The site on this plasmid stabilization protein from an Acidobacteriota bacterium posed a problem of mixed chemistry. Its mostly helical surface interleaved hydrophobic side chains with glutamates and arginines, so a binder had to cover nonpolar patches without burying charges unpartnered.

Target sequence: MTRIAVRFHPEAEAEYLEALRWYRERSPMTAVRFEAEFSRSVEKIQQAPERWPRYLGDSRRFLLHQFPFEIVYQSSASLVLVLAVAHGHRRPGYWRGRV

Starting antibody Fv: VH: QVQLQQSDAELVKPGASVKISCKASGYTFTRPWIHWVKQKPEQGLEWIGYIIIENGDTKYNEKFKGKATLTADKSSSTAYMQLNSLTSEDSAVYFCKMGFLDYWGQGTTLTVSS VL: DIVMTQSQKFMSTSLGNRVSVTCKASQNIEAVLAWFQQKPGQSPKTLIYSALFLASGVPDRFTGSGSGTDFTLTINNVQSEDLAEYFCQQSYSDPLTFGGGTKLEIK

This is the structural model for those sequences.
């Protein structure tokens, strides 16, 4: 029952942690809800990496429901690599150099 | 890169006060949160509270109200924790930590000895 | 206050084995939990954040699992450098609270 491993590109990890910090500074409760939805979203990706919409190049994206963020990732048989944790106002594909 | 440099170990007598510093550098965000944590070998880790260096806003664990006073100097990016009315129960290693990030100070050992 | 319980205070294992450190929260904290490693004489270091996510620079033999109230840190293929104390910490609700710690000894 082992899920596919998840790793973050270092810049994607930084984006996630920056978003958490940003919410925490403004509303600790909102930060908790963001972290919880993000974690559930990653679990959904792990369970079915090919279920979510294709995006630029070989990537796919998962849009969060309650927050203006998307998870951009690539997957293989053994790994989900999170390429970006992107706020909705970021330029599409700004993460392409991370592949 | 973010660094947190704490002041040196202290040896003090019961009843005294001590002020421990935590100098933050290398951060780019505008409102760094500095948390303080107490560690005793047999009692584990306890959260004392935080201070926001930018504006001096604080929050305390109720257990440490009256024992700890958190202050900051924005111009030097330094957070301070003063511990009052020291007893042997205050002997511990005290860490400062940058909010959610994995940046811990090196720890300051406080020994309260009669 | 949310009580974080690590029921095993000491664990002993051999190189190459698999070990699991458990942590139980007194109420639902969703996935708002971190695991820390602290080697003797050092500051704590984050291993896992958000219950599941491996921090940068941490070997992939460490994994986190669980949500709600029951959480597990698993170390596969234990190495000598894994001699440390392991703490869970919740940040779901103030005050932030830590588990009592689990000391891992390697024979």
């Amino acid at each position: 029952m082992t899920r596919i491993a998840v790793r973050f590109h270092p810049e994607a990890e930084a984006e996630y942690l920056e978003a958490l910090r940003w919410y925490r500074e403004r509303s600790p409760m909102t930060a908790v809800r963001f972290e919880a939805e993000f974690s559930r979203s990653v679990e959904k990706i792990q369970q079915a990496p090919e279920r979510w919409p294709r995006y630029l190049g070989d990537s796919r994206r998962f849009l969060l429901h309650q927050f203006p963020f998307e998870i951009v990732y690539q997957s293989s048989a053994s790994l989900v690599l999170v390429l970006a944790v992107a706020h909705g106002h970021r330029r599409p594909g700004y993460w392409r150099g991370r592949v | 890169q973010v660094q947190l440099q704490q002041s040196d170990a202290e040896l003090v007598k019961p009843g005294a006060s001590v002020k421990i510093s935590c100098k933050a550098s290398g951060y780019t965000f505008t409102r760094p949160w500095i948390h303080w944590v107490k560690q005793k070998p047999e009692q584990g880790l306890e959260w004392i509270g935080y201070i926001i260096i930018e504006n001096g806003d604080t929050k305390y664990n109720e257990k440490f109200k009256g024992k700890a006073t958190l202050t900051a100097d924005k111009s030097s990016s330094t957070a301070y924790m003063q511990l009052n009315s020291l007893t042997s129960e205050d002997s511990a290693v005290y860490f400062c930590k940058m909010g959610f990030l994995d940046y811990w100070g090196q720890g300051t050992t406080l020994t309260v000895s009669s | 206050d949310i009580v974080m319980t690590q029921s095993q205070k000491f664990m002993s294992t051999s190189l190459g084995n698999r070990v699991s450190v458990t942590c139980k929260a007194s109420q639902n904290i969703e996935a708002v939990l971190a695991w820390f490693q602290q080697k003797p004489g050092q500051s704590p270091k984050t291993l896992i954040y958000s219950a599941l996510f491996l921090a940068s620079g941490v070997p992939d033999r460490f994994t986190g699992s669980g949500s709600g109230t029951d959480f597990t840190l698993t170390i596969n293929n234990v190495q000598s450098e894994d001699l440390a104390e392991y703490f869970c910490q919740q940040s779901y609700s103030d005050p932030l609270t830590f588990g009592g710690g689990t000391k891992l000894e390697i024979k």

All structures and binding outcomes described here were computed, and none was measured in a laboratory. Numbering is sequential along each chain. Binder residues are marked HC (heavy chain) or LC (light chain), and unmarked residues belong to the target. Each round modified the baseline, the best design up to that point.

## Round 1

HC Phe100 to Asn was paired with LC Ser50 to Gly. The phenylalanine had rested against target Leu20, Arg21 and Arg24, and the serine had hydrogen-bonded to Tyr16 and Glu35. In this variant, predicted binding was far weaker than in the baseline. No reliable pose emerged, and either the lost ring or the lost hydroxyl could have been responsible.

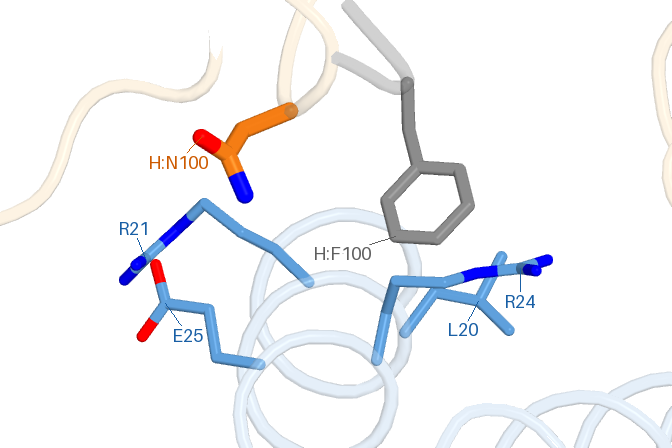
HC Phe100 (gray) to Asn (orange), overlaid on the earlier pose, with target Leu20, Arg21, Arg24 and Glu25 (blue). Throughout, dashed lines are the polar contacts of just the one model drawn; the description keeps to bonds found in a majority of the models.

## Round 2

LC Tyr92 to Leu replaced a CDR-L3 ring that lay against target Val32. Predicted affinity was severely compromised. The complex could not be modelled with confidence, suggesting that a branched aliphatic group was no substitute for tyrosine here.

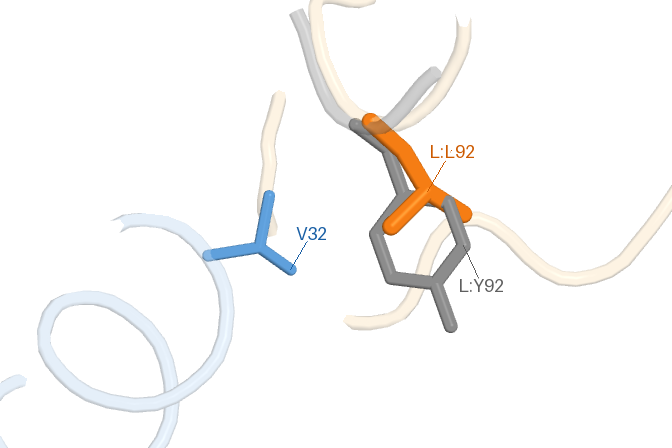
LC Tyr92 to Leu, overlaid on the earlier pose, with target Val32.

## Round 3

LC Ser50 to Gly and LC Ser56 to Tyr changed two CDR-L2 serines, the first hydrogen-bonded to Tyr16 and Glu35, the second to Glu13. Computed affinity worsened greatly. The binding geometry was uncertain, and although both substitutions removed a hydrogen-bonding serine hydroxyl, their effects could not be separated.

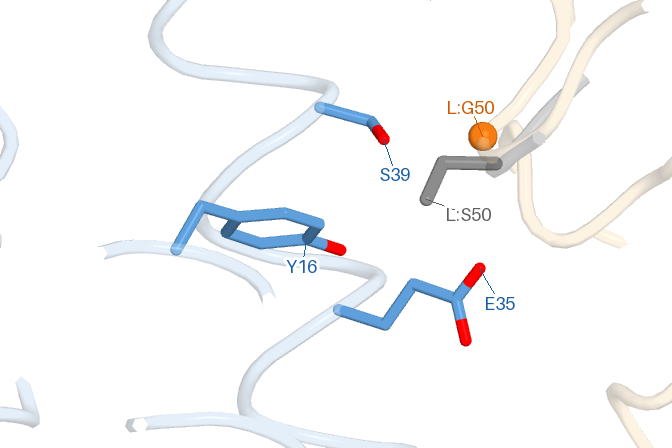
LC Ser50 to Gly, with target Tyr16, Glu35 and Ser39.

## Round 4

LC Ser91 to Tyr enlarged a CDR-L3 residue that only grazed target Arg24 and Val32. Relative to the baseline, predicted affinity was raised, and the substitution was kept. The tyrosine made a backbone hydrogen bond with Arg24, and both packed against and hydrogen-bonded to Glu35. Its longer reach apparently outweighed a change at LC Glu30, which gained target Val32 but lost Ala36 and a salt bridge to Arg40.

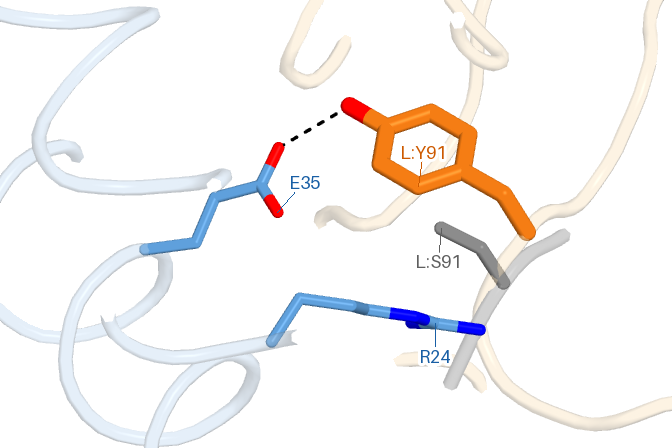
LC Ser91 to Tyr, with target Arg24 and Glu35.

## Round 5

LC Tyr49 to Arg accompanied LC Leu96 to Gln. The framework tyrosine had hydrogen-bonded to Glu13 and covered Tyr16 and Leu17, whereas the leucine scarcely reached Arg24. In this variant, modelled binding was much weaker than in the baseline. No dependable pose was found. Losing the well-engaged ring seemed the likelier cause, but it was not tested separately in this round.

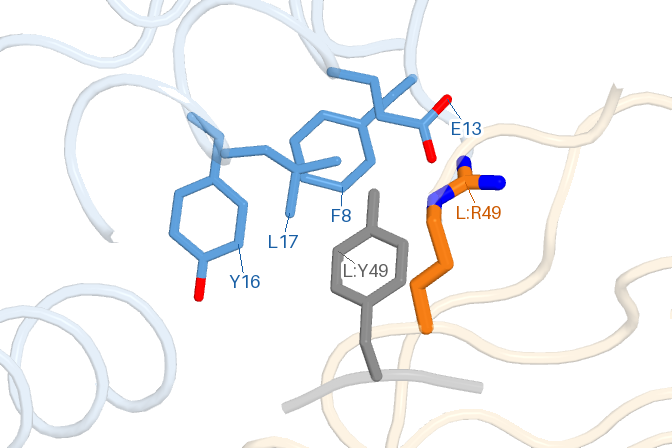
LC Tyr49 to Arg, with target Phe8, Glu13, Tyr16 and Leu17.

## Round 6

LC Ser56 to Trp replaced a residue that by then made only a backbone hydrogen bond with Glu13. Predicted affinity was classed as improved, and the variant became the baseline. Tryptophan preserved that bond and lay against Pro10, probably benefiting from the fit of a flat aromatic face on a proline ring.

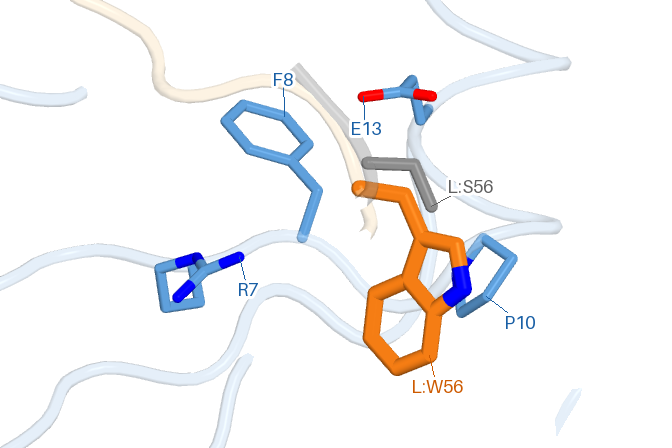
LC Ser56 to Trp, with target Arg7, Phe8, Pro10 and Glu13.

## Round 7

HC Leu101 to Phe altered a CDR-H3 residue in marginal contact with Leu17. Computed affinity worsened, and the leucine stayed. Phenylalanine packed against Leu17 and LC Leu52 met Glu43, but a salt bridge between LC Asp60 and Arg7 disappeared. The extra bulk may have shifted the binder at the expense of that ion pair.

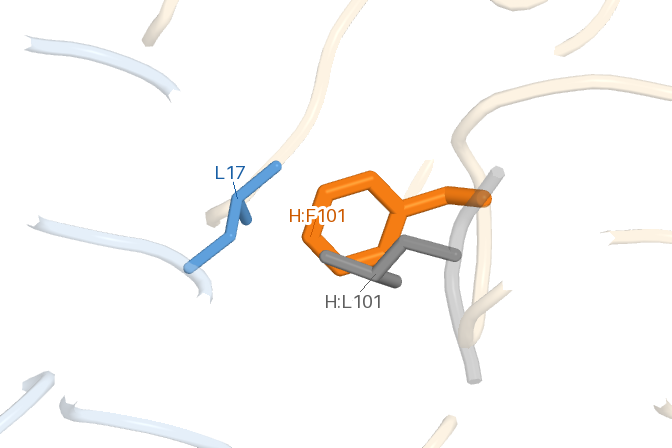
HC Leu101 to Phe, with target Leu17.

## Round 8

LC Trp56 to Tyr was combined with LC Tyr91 to Ser. The old residues had engaged Pro10 and Glu13, and Arg24 and Glu35, respectively. Relative to the baseline, expected affinity was sharply lowered. LC Tyr56 kept the tryptophan's contacts, but LC Ser91 lost Glu35 and the hydrogen bond with Arg24, even as LC Glu30 regained its salt bridge to Arg40. This pointed toward LC position 91 without excluding a cost at LC position 56.

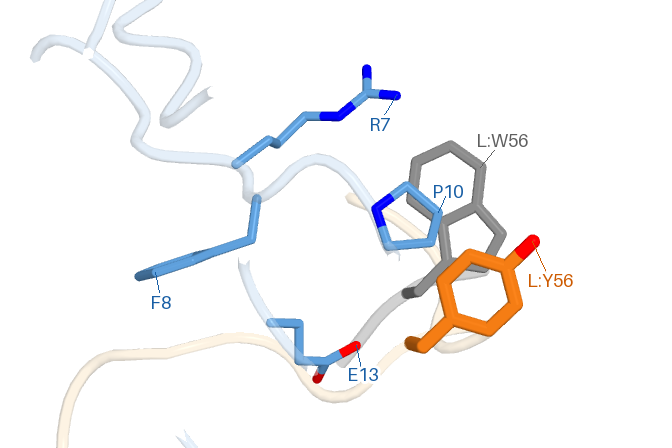
LC Trp56 to Tyr, with target Arg7, Phe8, Pro10 and Glu13.

## Round 9

LC Leu54 to Gly removed a CDR-L2 side chain that leaned on Arg7 in a target strand. In this variant, predicted binding was far weaker than in the baseline. Glycine hardly reached Arg7, and its flexibility may also have loosened a loop carrying several other contacts.

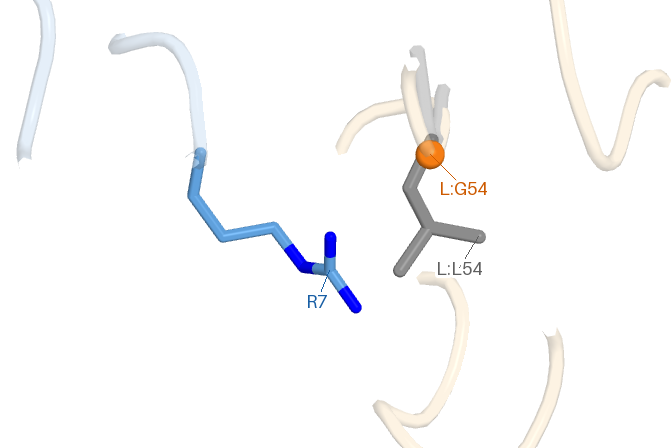
LC Leu54 to Gly, with target Arg7.

## Round 10

LC Val32 to Phe came with LC Tyr91 to Glu. The CDR-L1 valine had touched target Val32 and Glu35, and the tyrosine had bonded with Arg24 and Glu35. Predicted affinity was heavily compromised. With no trustworthy pose, both crowding by the phenylalanine and repulsion between the new carboxylate and Glu35 remained plausible.

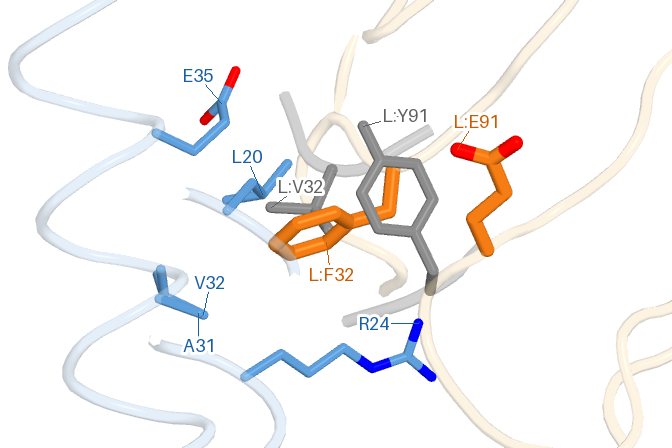
LC Val32 to Phe and LC Tyr91 to Glu, with target Leu20, Arg24, Ala31, Val32 and Glu35.

## Round 11

LC Tyr49 to Leu changed only the residue spanning Glu13, Tyr16 and Leu17. Computed affinity worsened drastically. The binder could not be placed reliably. Leucine was hydrophobic but presumably could replace neither the ring's broad face nor its hydrogen bond to Glu13.

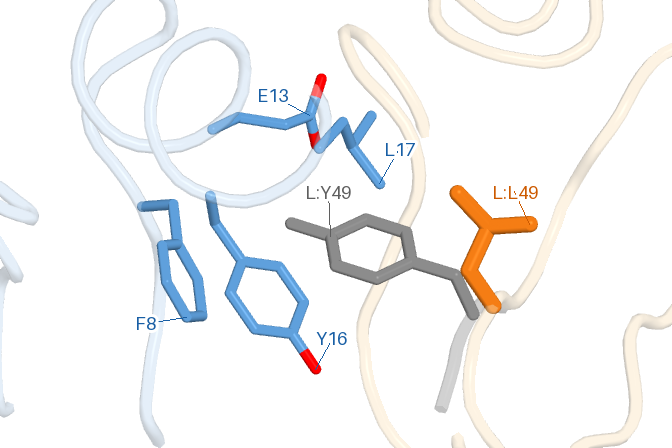
LC Tyr49 to Leu, overlaid on the earlier pose, with target Phe8, Glu13, Tyr16 and Leu17.

## Round 12

HC Asn55 to Asp was paired with LC Val32 to Ala. The CDR-H2 asparagine had no persistent target contact, while the valine met target Val32 and Glu35. Relative to the baseline, predicted affinity was raised, and both substitutions were carried forward. The aspartate also lacked a steady partner and the alanine merely brushed Glu35, so the contacts did not explain the gain.

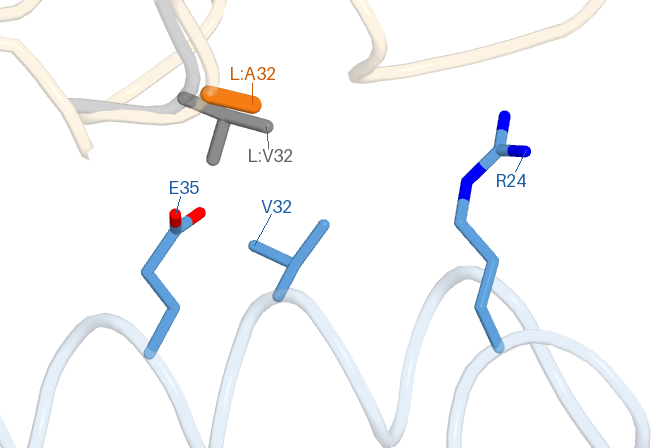
LC Val32 to Ala, with target Arg24, Val32 and Glu35.

## Round 13

LC Ala31 to Tyr accompanied LC Leu52 to Ser. The alanine had just reached Glu35, and the leucine had no stable contact in this baseline. In this variant, modelled binding was stronger, and both substitutions were retained. The tyrosine lay along a helix, against Glu35, Ala36, Ser39, Arg40 and Glu43, and hydrogen-bonded to Glu43, while the serine stayed unengaged. LC Ala32 gained a backbone hydrogen bond with Glu35, and HC Phe29 lost contact with Glu18. The ring's broad coverage offered a plausible explanation, although neither substitution was tested alone.

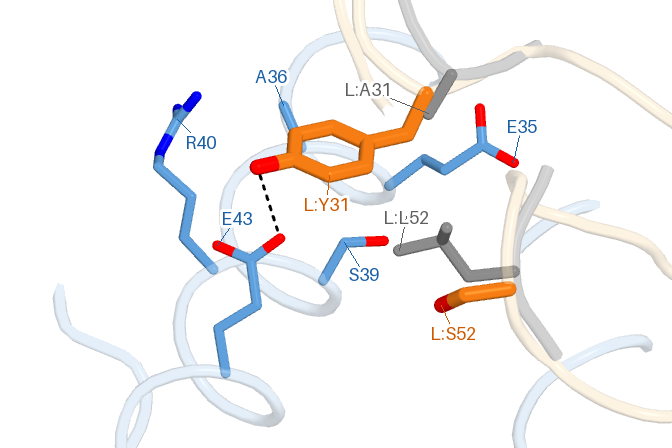
LC Ala31 to Tyr and LC Leu52 to Ser, with target Glu35, Ala36, Ser39, Arg40 and Glu43.

## Round 14

LC Tyr49 to Asn put a small amide in place of the ring contacting Glu13, Tyr16 and Leu17. Predicted affinity was badly compromised. No convincing pose resulted. Asparagine could form hydrogen bonds but was probably too short and polar to cover this patch.

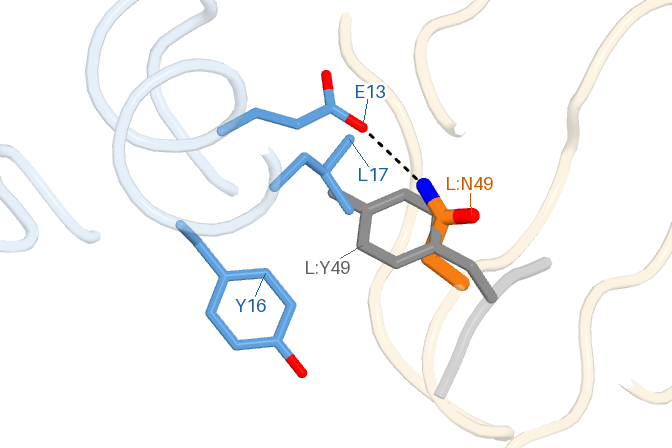
LC Tyr49 to Asn, with target Glu13, Tyr16 and Leu17.

## Round 15

LC Ser50 to Leu was combined with LC Leu96 to Trp. The serine had hydrogen-bonded to Tyr16 and Glu35, and the leucine had skimmed Arg24. Computed affinity worsened greatly. The pose was unresolved, leaving lost hydrogen bonds and excess bulk at either position as possible causes.

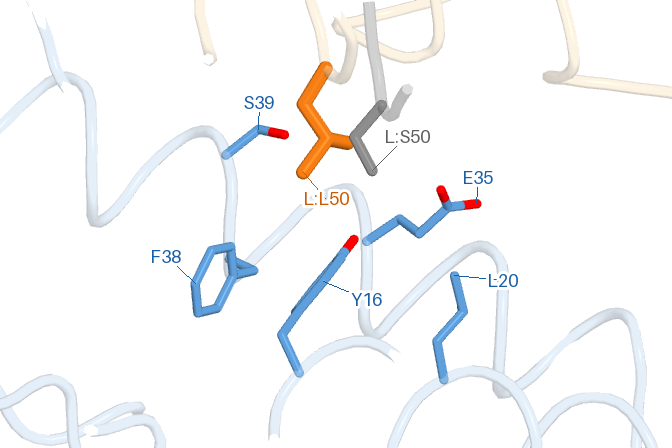
LC Ser50 to Leu, with target Tyr16, Leu20, Glu35, Phe38 and Ser39.

## Final design and target preferences

The round 13 design was best overall and was predicted to bind far better than the start. It carried HC Asn55 to Asp, LC Ala31 to Tyr, LC Val32 to Ala, LC Leu52 to Ser, LC Ser56 to Trp and LC Ser91 to Tyr.

Final sequences: VH: QVQLQQSDAELVKPGASVKISCKASGYTFTRPWIHWVKQKPEQGLEWIGYIIIEDGDTKYNEKFKGKATLTADKSSSTAYMQLNSLTSEDSAVYFCKMGFLDYWGQGTTLTVSS VL: DIVMTQSQKFMSTSLGNRVSVTCKASQNIEYALAWFQQKPGQSPKTLIYSASFLAWGVPDRFTGSGSGTDFTLTINNVQSEDLAEYFCQQYYSDPLTFGGGTKLEIK

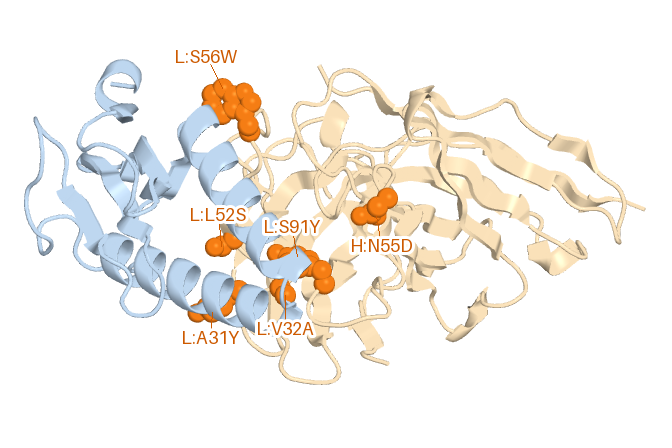
The whole final complex, with the target pale blue, the binder pale orange and side chains differing from the start as orange spheres.

The predictions favored an interface carried mainly by the LC, with tyrosines that packed against the helices while hydrogen-bonding to glutamates: LC Tyr49 with Glu13, LC Tyr91 with Glu35 and LC Tyr31 with Glu43. They also favored LC Trp56 over Pro10, LC Leu54 beside Arg7 and LC Tyr92 on target Val32. Paired substitutions suggested, less firmly, a small hydroxyl at LC position 50, a small side chain at LC position 32 and an aromatic ring at HC position 100. LC Phe53, on the patch around Phe8, Tyr16 and Phe38, and HC Arg31 and HC Trp33, at Glu25, supplied contacts that were never varied.

The predictions disfavored replacing LC Tyr49 or LC Tyr92 with the nonaromatic residues tried, reducing LC Leu54 to glycine, enlarging HC Leu101 to phenylalanine and, tentatively, placing a carboxylate opposite Glu35.